Engineer: The target is bacterial glycine cleavage system H protein: MSLANDCLYHIEHAWVKRIEGDDVLIGVSDFAQDTLGDIVEVYPPTVGSTISLGVPFGSLESRKTVSDLIAPVSGVVMEVNKALISEPFLINDDPHGKGWIVKVKMSNPGELDLLIDVDGYKAAVGV

The starting design is an 80-residue minibinder: SAEIQRRIADLEGRIRPLRAEKDRLMAELERLHALGGRSAGERREIERQIAAVEAALEPVRQQMRPLRLQLLDAQEEAAQ

The predicted pose of the binder on its target:
Amino acid sequence: MSLANDCLYHIEHAWVKRIEGDDVLIGVSDFAQDTLGDIVEVYPPTVGSTISLGVPFGSLESRKTVSDLIAPVSGVVMEVNKALISEPFLINDDPHGKGWIVKVKMSNPGELDLLIDVDGYKAAVGV
Amino acid sequence: SAEIQRRIADLEGRIRPLRAEKDRLMAELERLHALGGRSAGERREIERQIAAVEAALEPVRQQMRPLRLQLLDAQEEAAQ
């Protein structure tokens, strides 16, 4: 299980990495991509849309099922990773790096305090 | 952009029933696995049908990807 020390985690398996100020990257954890299996399609949110903590903001289709992406923070979608449209398997190959899904400007940065550090997340998913 | 969105909606309309069929086949395969060895022929037939549905899904996904990229580009320009 390859989890990242510089990320915070939501219990629904999204990671959050702070870039600068209130800007964050969001993706799915290595645990989530391993559980889902091969990702064949990404359904991202609209650039410019608002996402809200705990609310679905997009979805991933694997060979097994379609799974909702649950927002780990609230904010405005600033950018979507276009590489995932052509190469959705990047989520499997490099979930915490090239597999980032959205860049969000947080509307409520205090929500980061509700997230779990890497050690807490490992304990929650049993690794 | 309205034309791109119409094309995406058309392709999504083709994907939705195929995805529903795959979901039904996956559920049936799971049921047959619970029966064990007595269902081996049935499991192989269901696996073949799932592969056929995946083969039908893939070209529709390939058609949709450039349209989704065009839509993302338009969304980013509008947000500028």

How does it sit?

Analyst: Its first helix meets the target's Tyr43, Glu61 and Arg63. Its second runs from target Val40 and Glu41, past Ile85 and Lys82, to the loop holding Thr46 and Val47. All structures and outcomes here are computed predictions about the interface, not measurements.

Engineer: Does swapping binder aspartate 10 to isoleucine make a better predicted binder?

Analyst: Asp10, on the first helix, has no steady target contact. The designs are predicted to be on par. Isoleucine makes no steady contact either, probably being too far away.

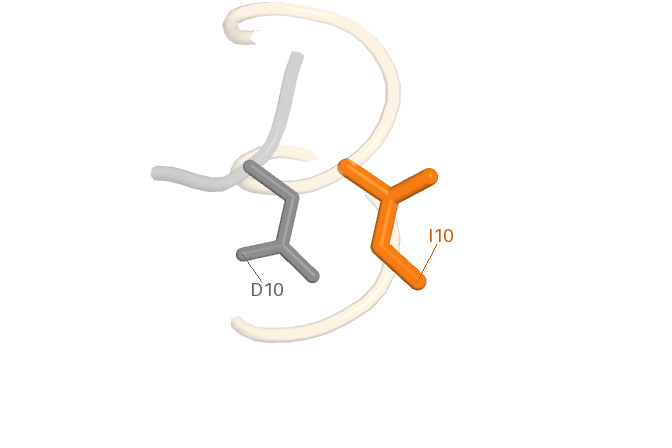
Aspartate 10 to isoleucine, with the old side chain gray and the new orange; target residues, blue in close-ups, are too distant to appear. Only one of the repeated predictions is pictured each time, with dashes for its possible hydrogen bonds; the text counts only contacts that most of the models share.

Engineer: Rate arginine 65 to lysine, leucine 72 to glycine and aspartate 73 to glutamate, together on the second helix.

Analyst: Arg65 pairs with target Glu41 and hydrogen-bonds to the Val40 and Ile85 backbones. Leu72 rests against target Val80 and Ile85, and Asp73 pairs with target Lys82. The combination is predicted to hurt badly. No reliable pose emerges. Glycine may cost packing and helix stability, but no single swap can be blamed.

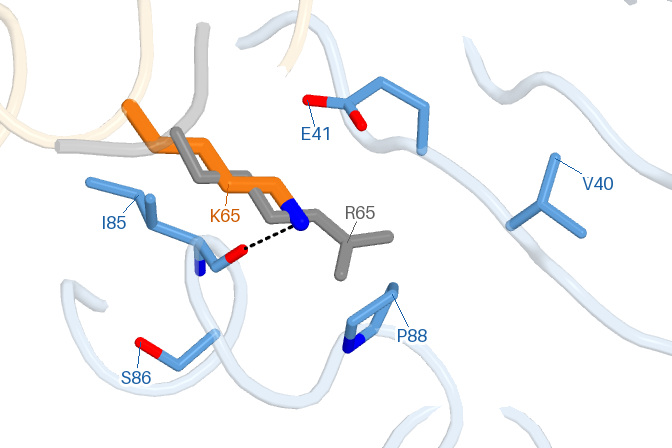
Arginine 65 to lysine, with target Val40, Glu41, Ile85 and Ser86.

Engineer: Could lysine 22 to isoleucine boost predicted affinity?

Analyst: Lys22, on the first helix, hydrogen-bonds to the target's Arg63 backbone. Predicted binding stays level. Isoleucine grazes target Tyr43 and Glu61, while binder Arg19 trades its polar bonds for packing and binder Met26 gains contacts. These changes may cancel.

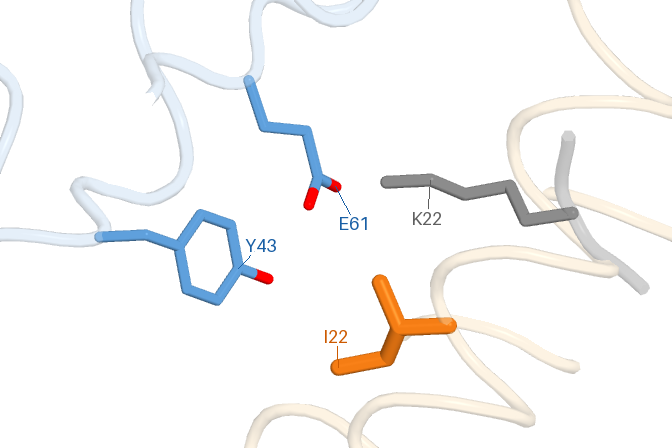
Lysine 22 to isoleucine near target Tyr43 and Glu61, with the old binder laid onto the new pose.

Engineer: Assume we swap arginine 68 to tryptophan. Is binding predicted to drop?

Analyst: Arg68, on the second helix, only brushes target Glu41, Tyr43 and Ile85. Yes, it's predicted to drop. The placement becomes uncertain, perhaps because the rigid ring is too bulky here.

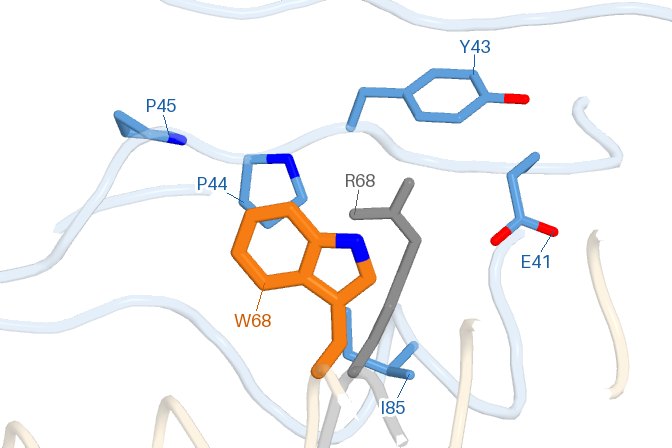
Arginine 68 to tryptophan, with target Glu41, Tyr43 and Ile85.

Engineer: Does glutamate 54 to tyrosine beat the parent?

Analyst: Glu54, on the second helix, scarcely reaches target Arg63. They're predicted to be on par. Tyrosine lies against Arg63 and hydrogen-bonds to its backbone, but those added contacts bring no evident benefit.

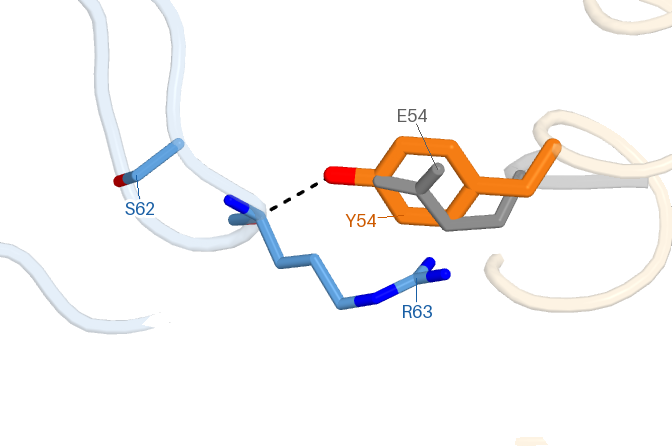
Glutamate 54 to tyrosine, with target Ser62 and Arg63.

Engineer: Rate glutamate 76 to lysine: helps, hurts or neutral?

Analyst: Glu76, late in the second helix, touches target Val47 and forms a salt bridge with Lys82. The swap is predicted to hurt. There is no dependable pose, and a positive charge facing Lys82 would plausibly repel it.

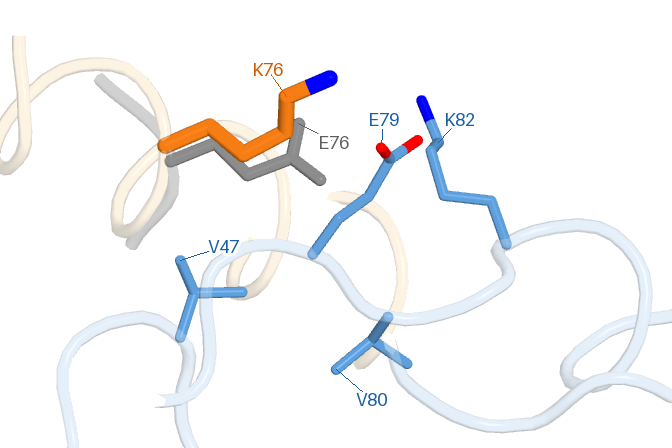
Glutamate 76 to lysine, with target Val47, Glu79 and Lys82.

Engineer: Could arginine 19 to glutamine strengthen modelled binding?

Analyst: Arg19, on the first helix, hydrogen-bonds to target Tyr43 and pairs with Glu61. No, modelled binding weakens. The pose is unresolved, but neutral glutamine may be a poorer partner for acidic Glu61.

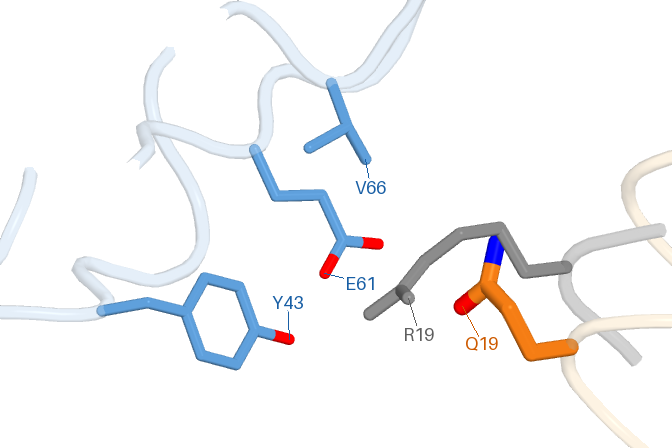
Arginine 19 to glutamine, with target Tyr43, Glu61 and Val66.

Engineer: Suppose we swap arginine 19 to valine instead. Is a drop expected?

Analyst: The same bonds to target Tyr43 and Glu61 are involved. Yes, a drop is expected. Again no pose is trustworthy. Both replacements are shorter and uncharged, suggesting that reach or charge matters.

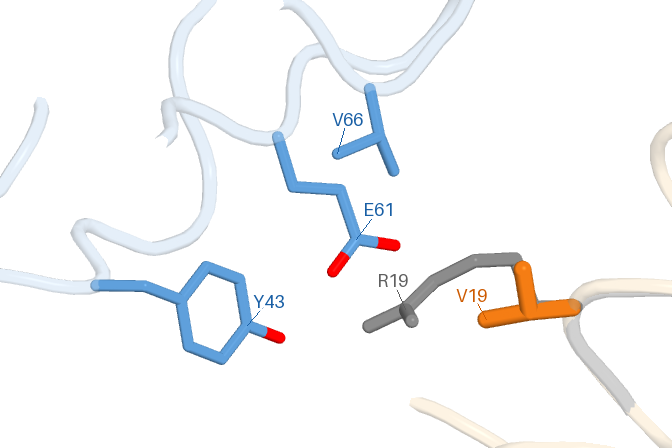
Arginine 19 to valine near target Tyr43, Glu61 and Val66, with the variant laid onto the earlier pose.

Engineer: Is the design with arginine 65 to isoleucine better than the parent?

Analyst: The parent is still the start, where Arg65 bonds to target Val40, Glu41 and Ile85. Yes, it's the better predicted binder and becomes the parent. Isoleucine sits against target Ser86, and binder Arg61 takes over the Glu41 salt bridge. A compact nonpolar side chain may fit this target helix better while a neighbour supplies the charge.

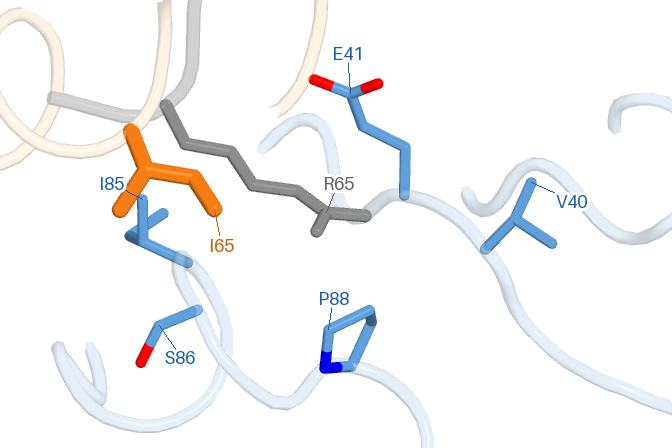
Arginine 65 to isoleucine, with target Glu41, Ile85 and Ser86.

Engineer: Rate arginine 19 to lysine on that parent.

Analyst: Arg19 still bonds to target Tyr43 and Glu61. The prediction is neutral. Lysine keeps both interactions, which supports a preference for a long, positive side chain. Arginine stays.

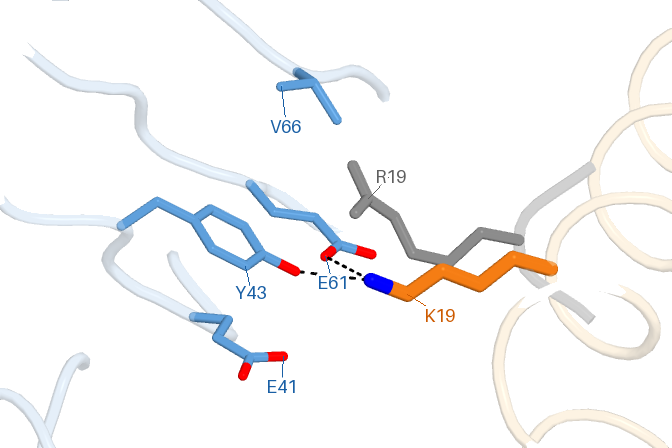
Arginine 19 to lysine, with target Glu41, Tyr43 and Glu61.

Engineer: Could glutamine 75 to arginine boost computed affinity?

Analyst: Gln75, on the second helix, rests on target Thr46 and hydrogen-bonds to the Val47 backbone. No, computed binding falls sharply. The binder has no convincing placement; arginine may be too long to meet that loop's backbone.

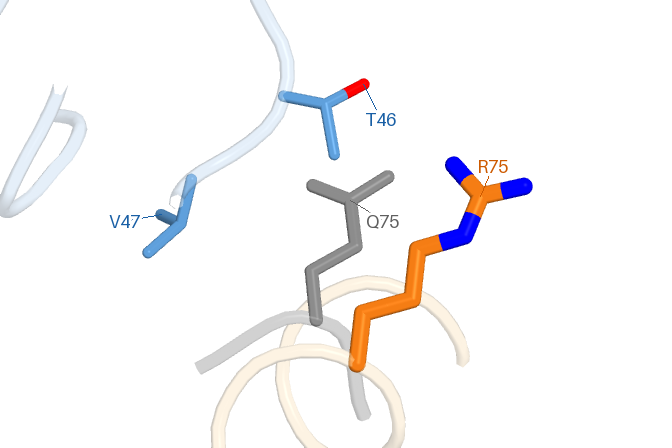
Glutamine 75 to arginine, with target Thr46 and Val47.

Engineer: Assume aspartate 73 to methionine. Is binding predicted to fall?

Analyst: Asp73 forms a salt bridge with target Lys82. Yes, it's predicted to fall. Methionine still touches Lys82, but packing apparently cannot replace the charge pairing.

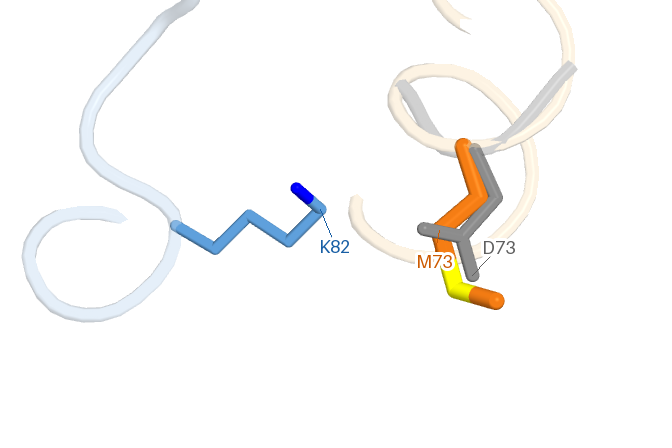
Aspartate 73 to methionine, with target Lys82.

Engineer: Does arginine 68 to glutamate improve on the parent?

Analyst: In this parent, Arg68 pairs with target Glu41, hydrogen-bonds to the Val42 backbone and touches Ile85. No, it's a poorer predicted binder. Glutamate keeps the Ile85 contact but probably repels Glu41. Binder Lys22 and Arg61 also lose bonds to target Arg63 and Glu61, respectively.

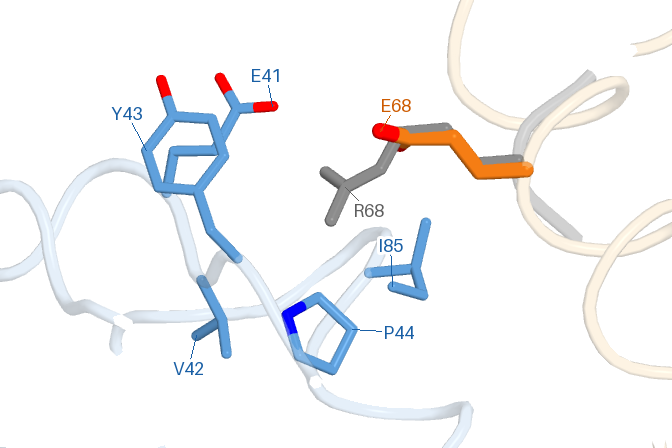
Arginine 68 to glutamate, with target Glu41, Val42 and Ile85.

Engineer: Rate alanine 79 to phenylalanine: helps, hurts or neutral?

Analyst: Ala79, at the second helix's tip, just grazes target Val47 and Gly48. The swap is predicted to help and is carried forward. The ring covers target Val47, Gly48, Val76 and Met78, probably burying a hydrophobic patch that alanine leaves exposed.

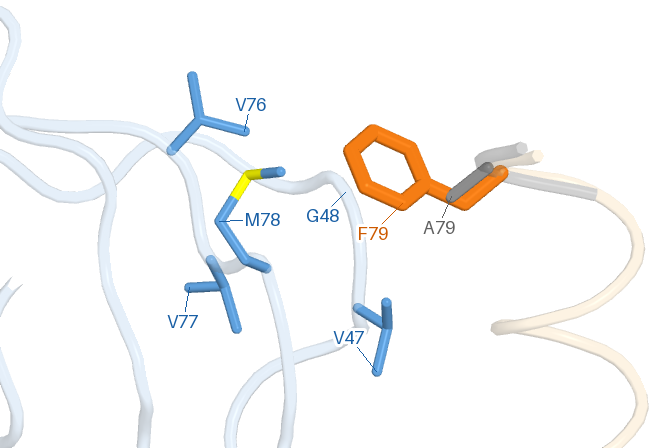
Alanine 79 to phenylalanine, with target Val47, Gly48, Val76 and Met78.

Engineer: Could phenylalanine 79 to leucine raise predicted affinity?

Analyst: Phe79 spans that whole patch. Predicted binding stays level, so phenylalanine remains. Leucine keeps only the contact with target Met78. The contacts don't explain the tie, though a sizeable hydrophobic group may be enough.

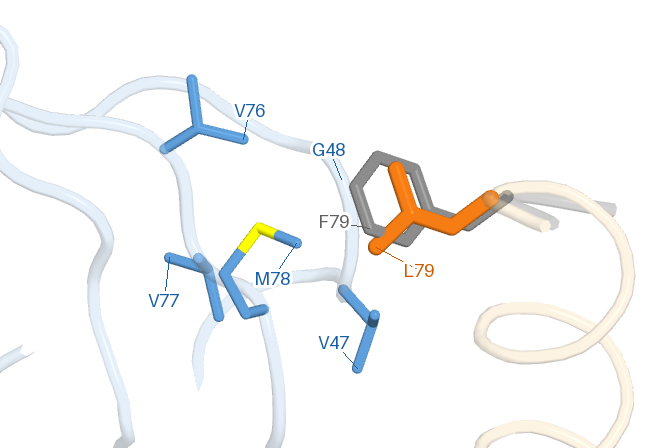
Phenylalanine 79 to leucine, with target Val47, Gly48, Val76 and Met78.

Engineer: Assume lysine 22 to serine. Is binding predicted to drop?

Analyst: Lys22 hydrogen-bonds to the target's Arg63 backbone. No, it's predicted to rise, and this becomes the parent. Serine only skims target Tyr43 and Glu61. Binder Arg19 gives up its polar bonds to lie against Tyr43, while binder Met26 meets Glu61 and binder Asp23 comes near that like charge. Isoleucine causes a similar shift without a gain, so small size may help, but the contacts don't settle it.

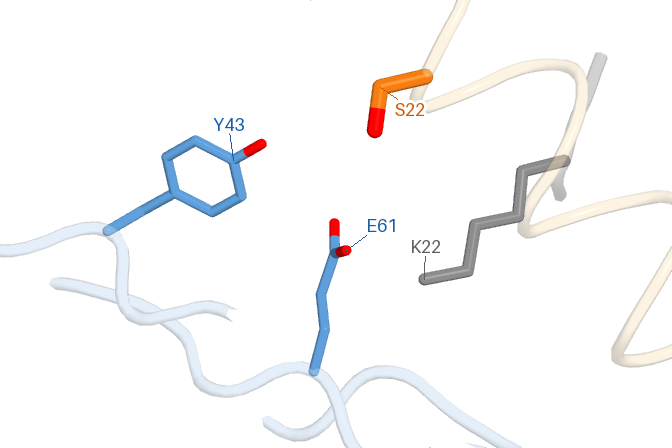
Lysine 22 to serine near target Tyr43 and Glu61, with the old binder laid onto the new pose.

Engineer: Do glutamate 30 to tryptophan, arginine 68 to methionine and leucine 72 to valine together beat the parent?

Analyst: Glu30, on the first helix, hydrogen-bonds to target Thr65 and the Val66 backbone. Arg68 bonds to target Glu41 and Val42 and touches Tyr43 and Ile85, while Leu72 touches target Val80 and Lys82. Yes, it's the better predicted binder, and all three are kept.

Tryptophan lies across target Glu61, Lys64, Thr65 and Val66 and hydrogen-bonds to the Ser62 backbone. Methionine and valine retain their predecessors' packing partners. Covering that loop may outweigh the lost polar bonds, but the credit belongs to the set.

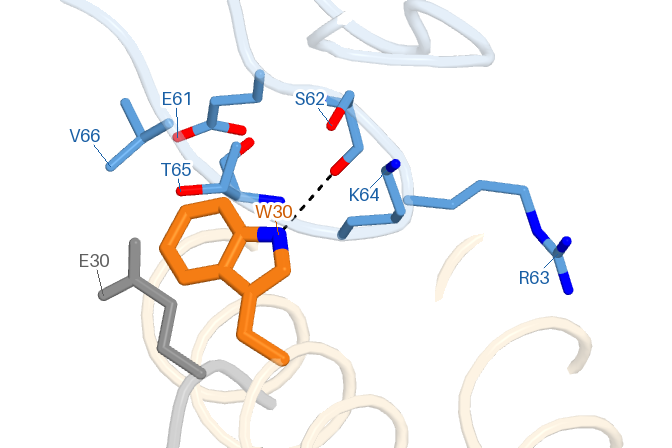
Glutamate 30 to tryptophan, with target Glu61 through Val66.

Engineer: Which design is best overall?

Analyst: That one, predicted to bind far better than the start, with a confidently modelled interface. It carries Ser22, Trp30, Ile65, Met68, Val72 and Phe79: SAEIQRRIADLEGRIRPLRAESDRLMAELWRLHALGGRSAGERREIERQIAAVEAALEPVRQQMIPLMLQLVDAQEEAFQ

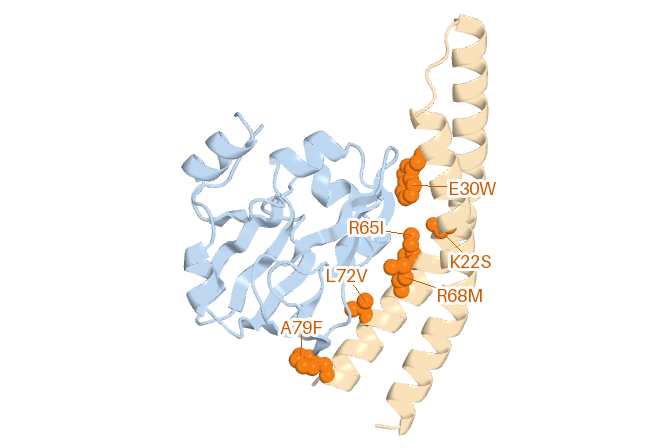
The final complex, with the target pale blue, the binder pale orange and side chains that differ from the start as orange spheres.

Engineer: What does this target want from a binder?

Analyst: The predictions favor a nonpolar face on the second helix, with isoleucine at binder position 65 against target Ile85 and Ser86, and phenylalanine or leucine at 79 by target Met78. They favor acidic residues at binder positions 73 and 76 for target Lys82, and glutamine at 75 for the target's Val47 backbone. On the first helix, they favor arginine or lysine at 19 and a small serine at 22. Binder Trp30, Met68 and Val72 are supported only as a group.

They disfavor glutamine or valine at binder position 19, tryptophan or glutamate at 68, methionine at 73, arginine at 75, lysine at 76, and the combination of Lys65, Gly72 and Glu73.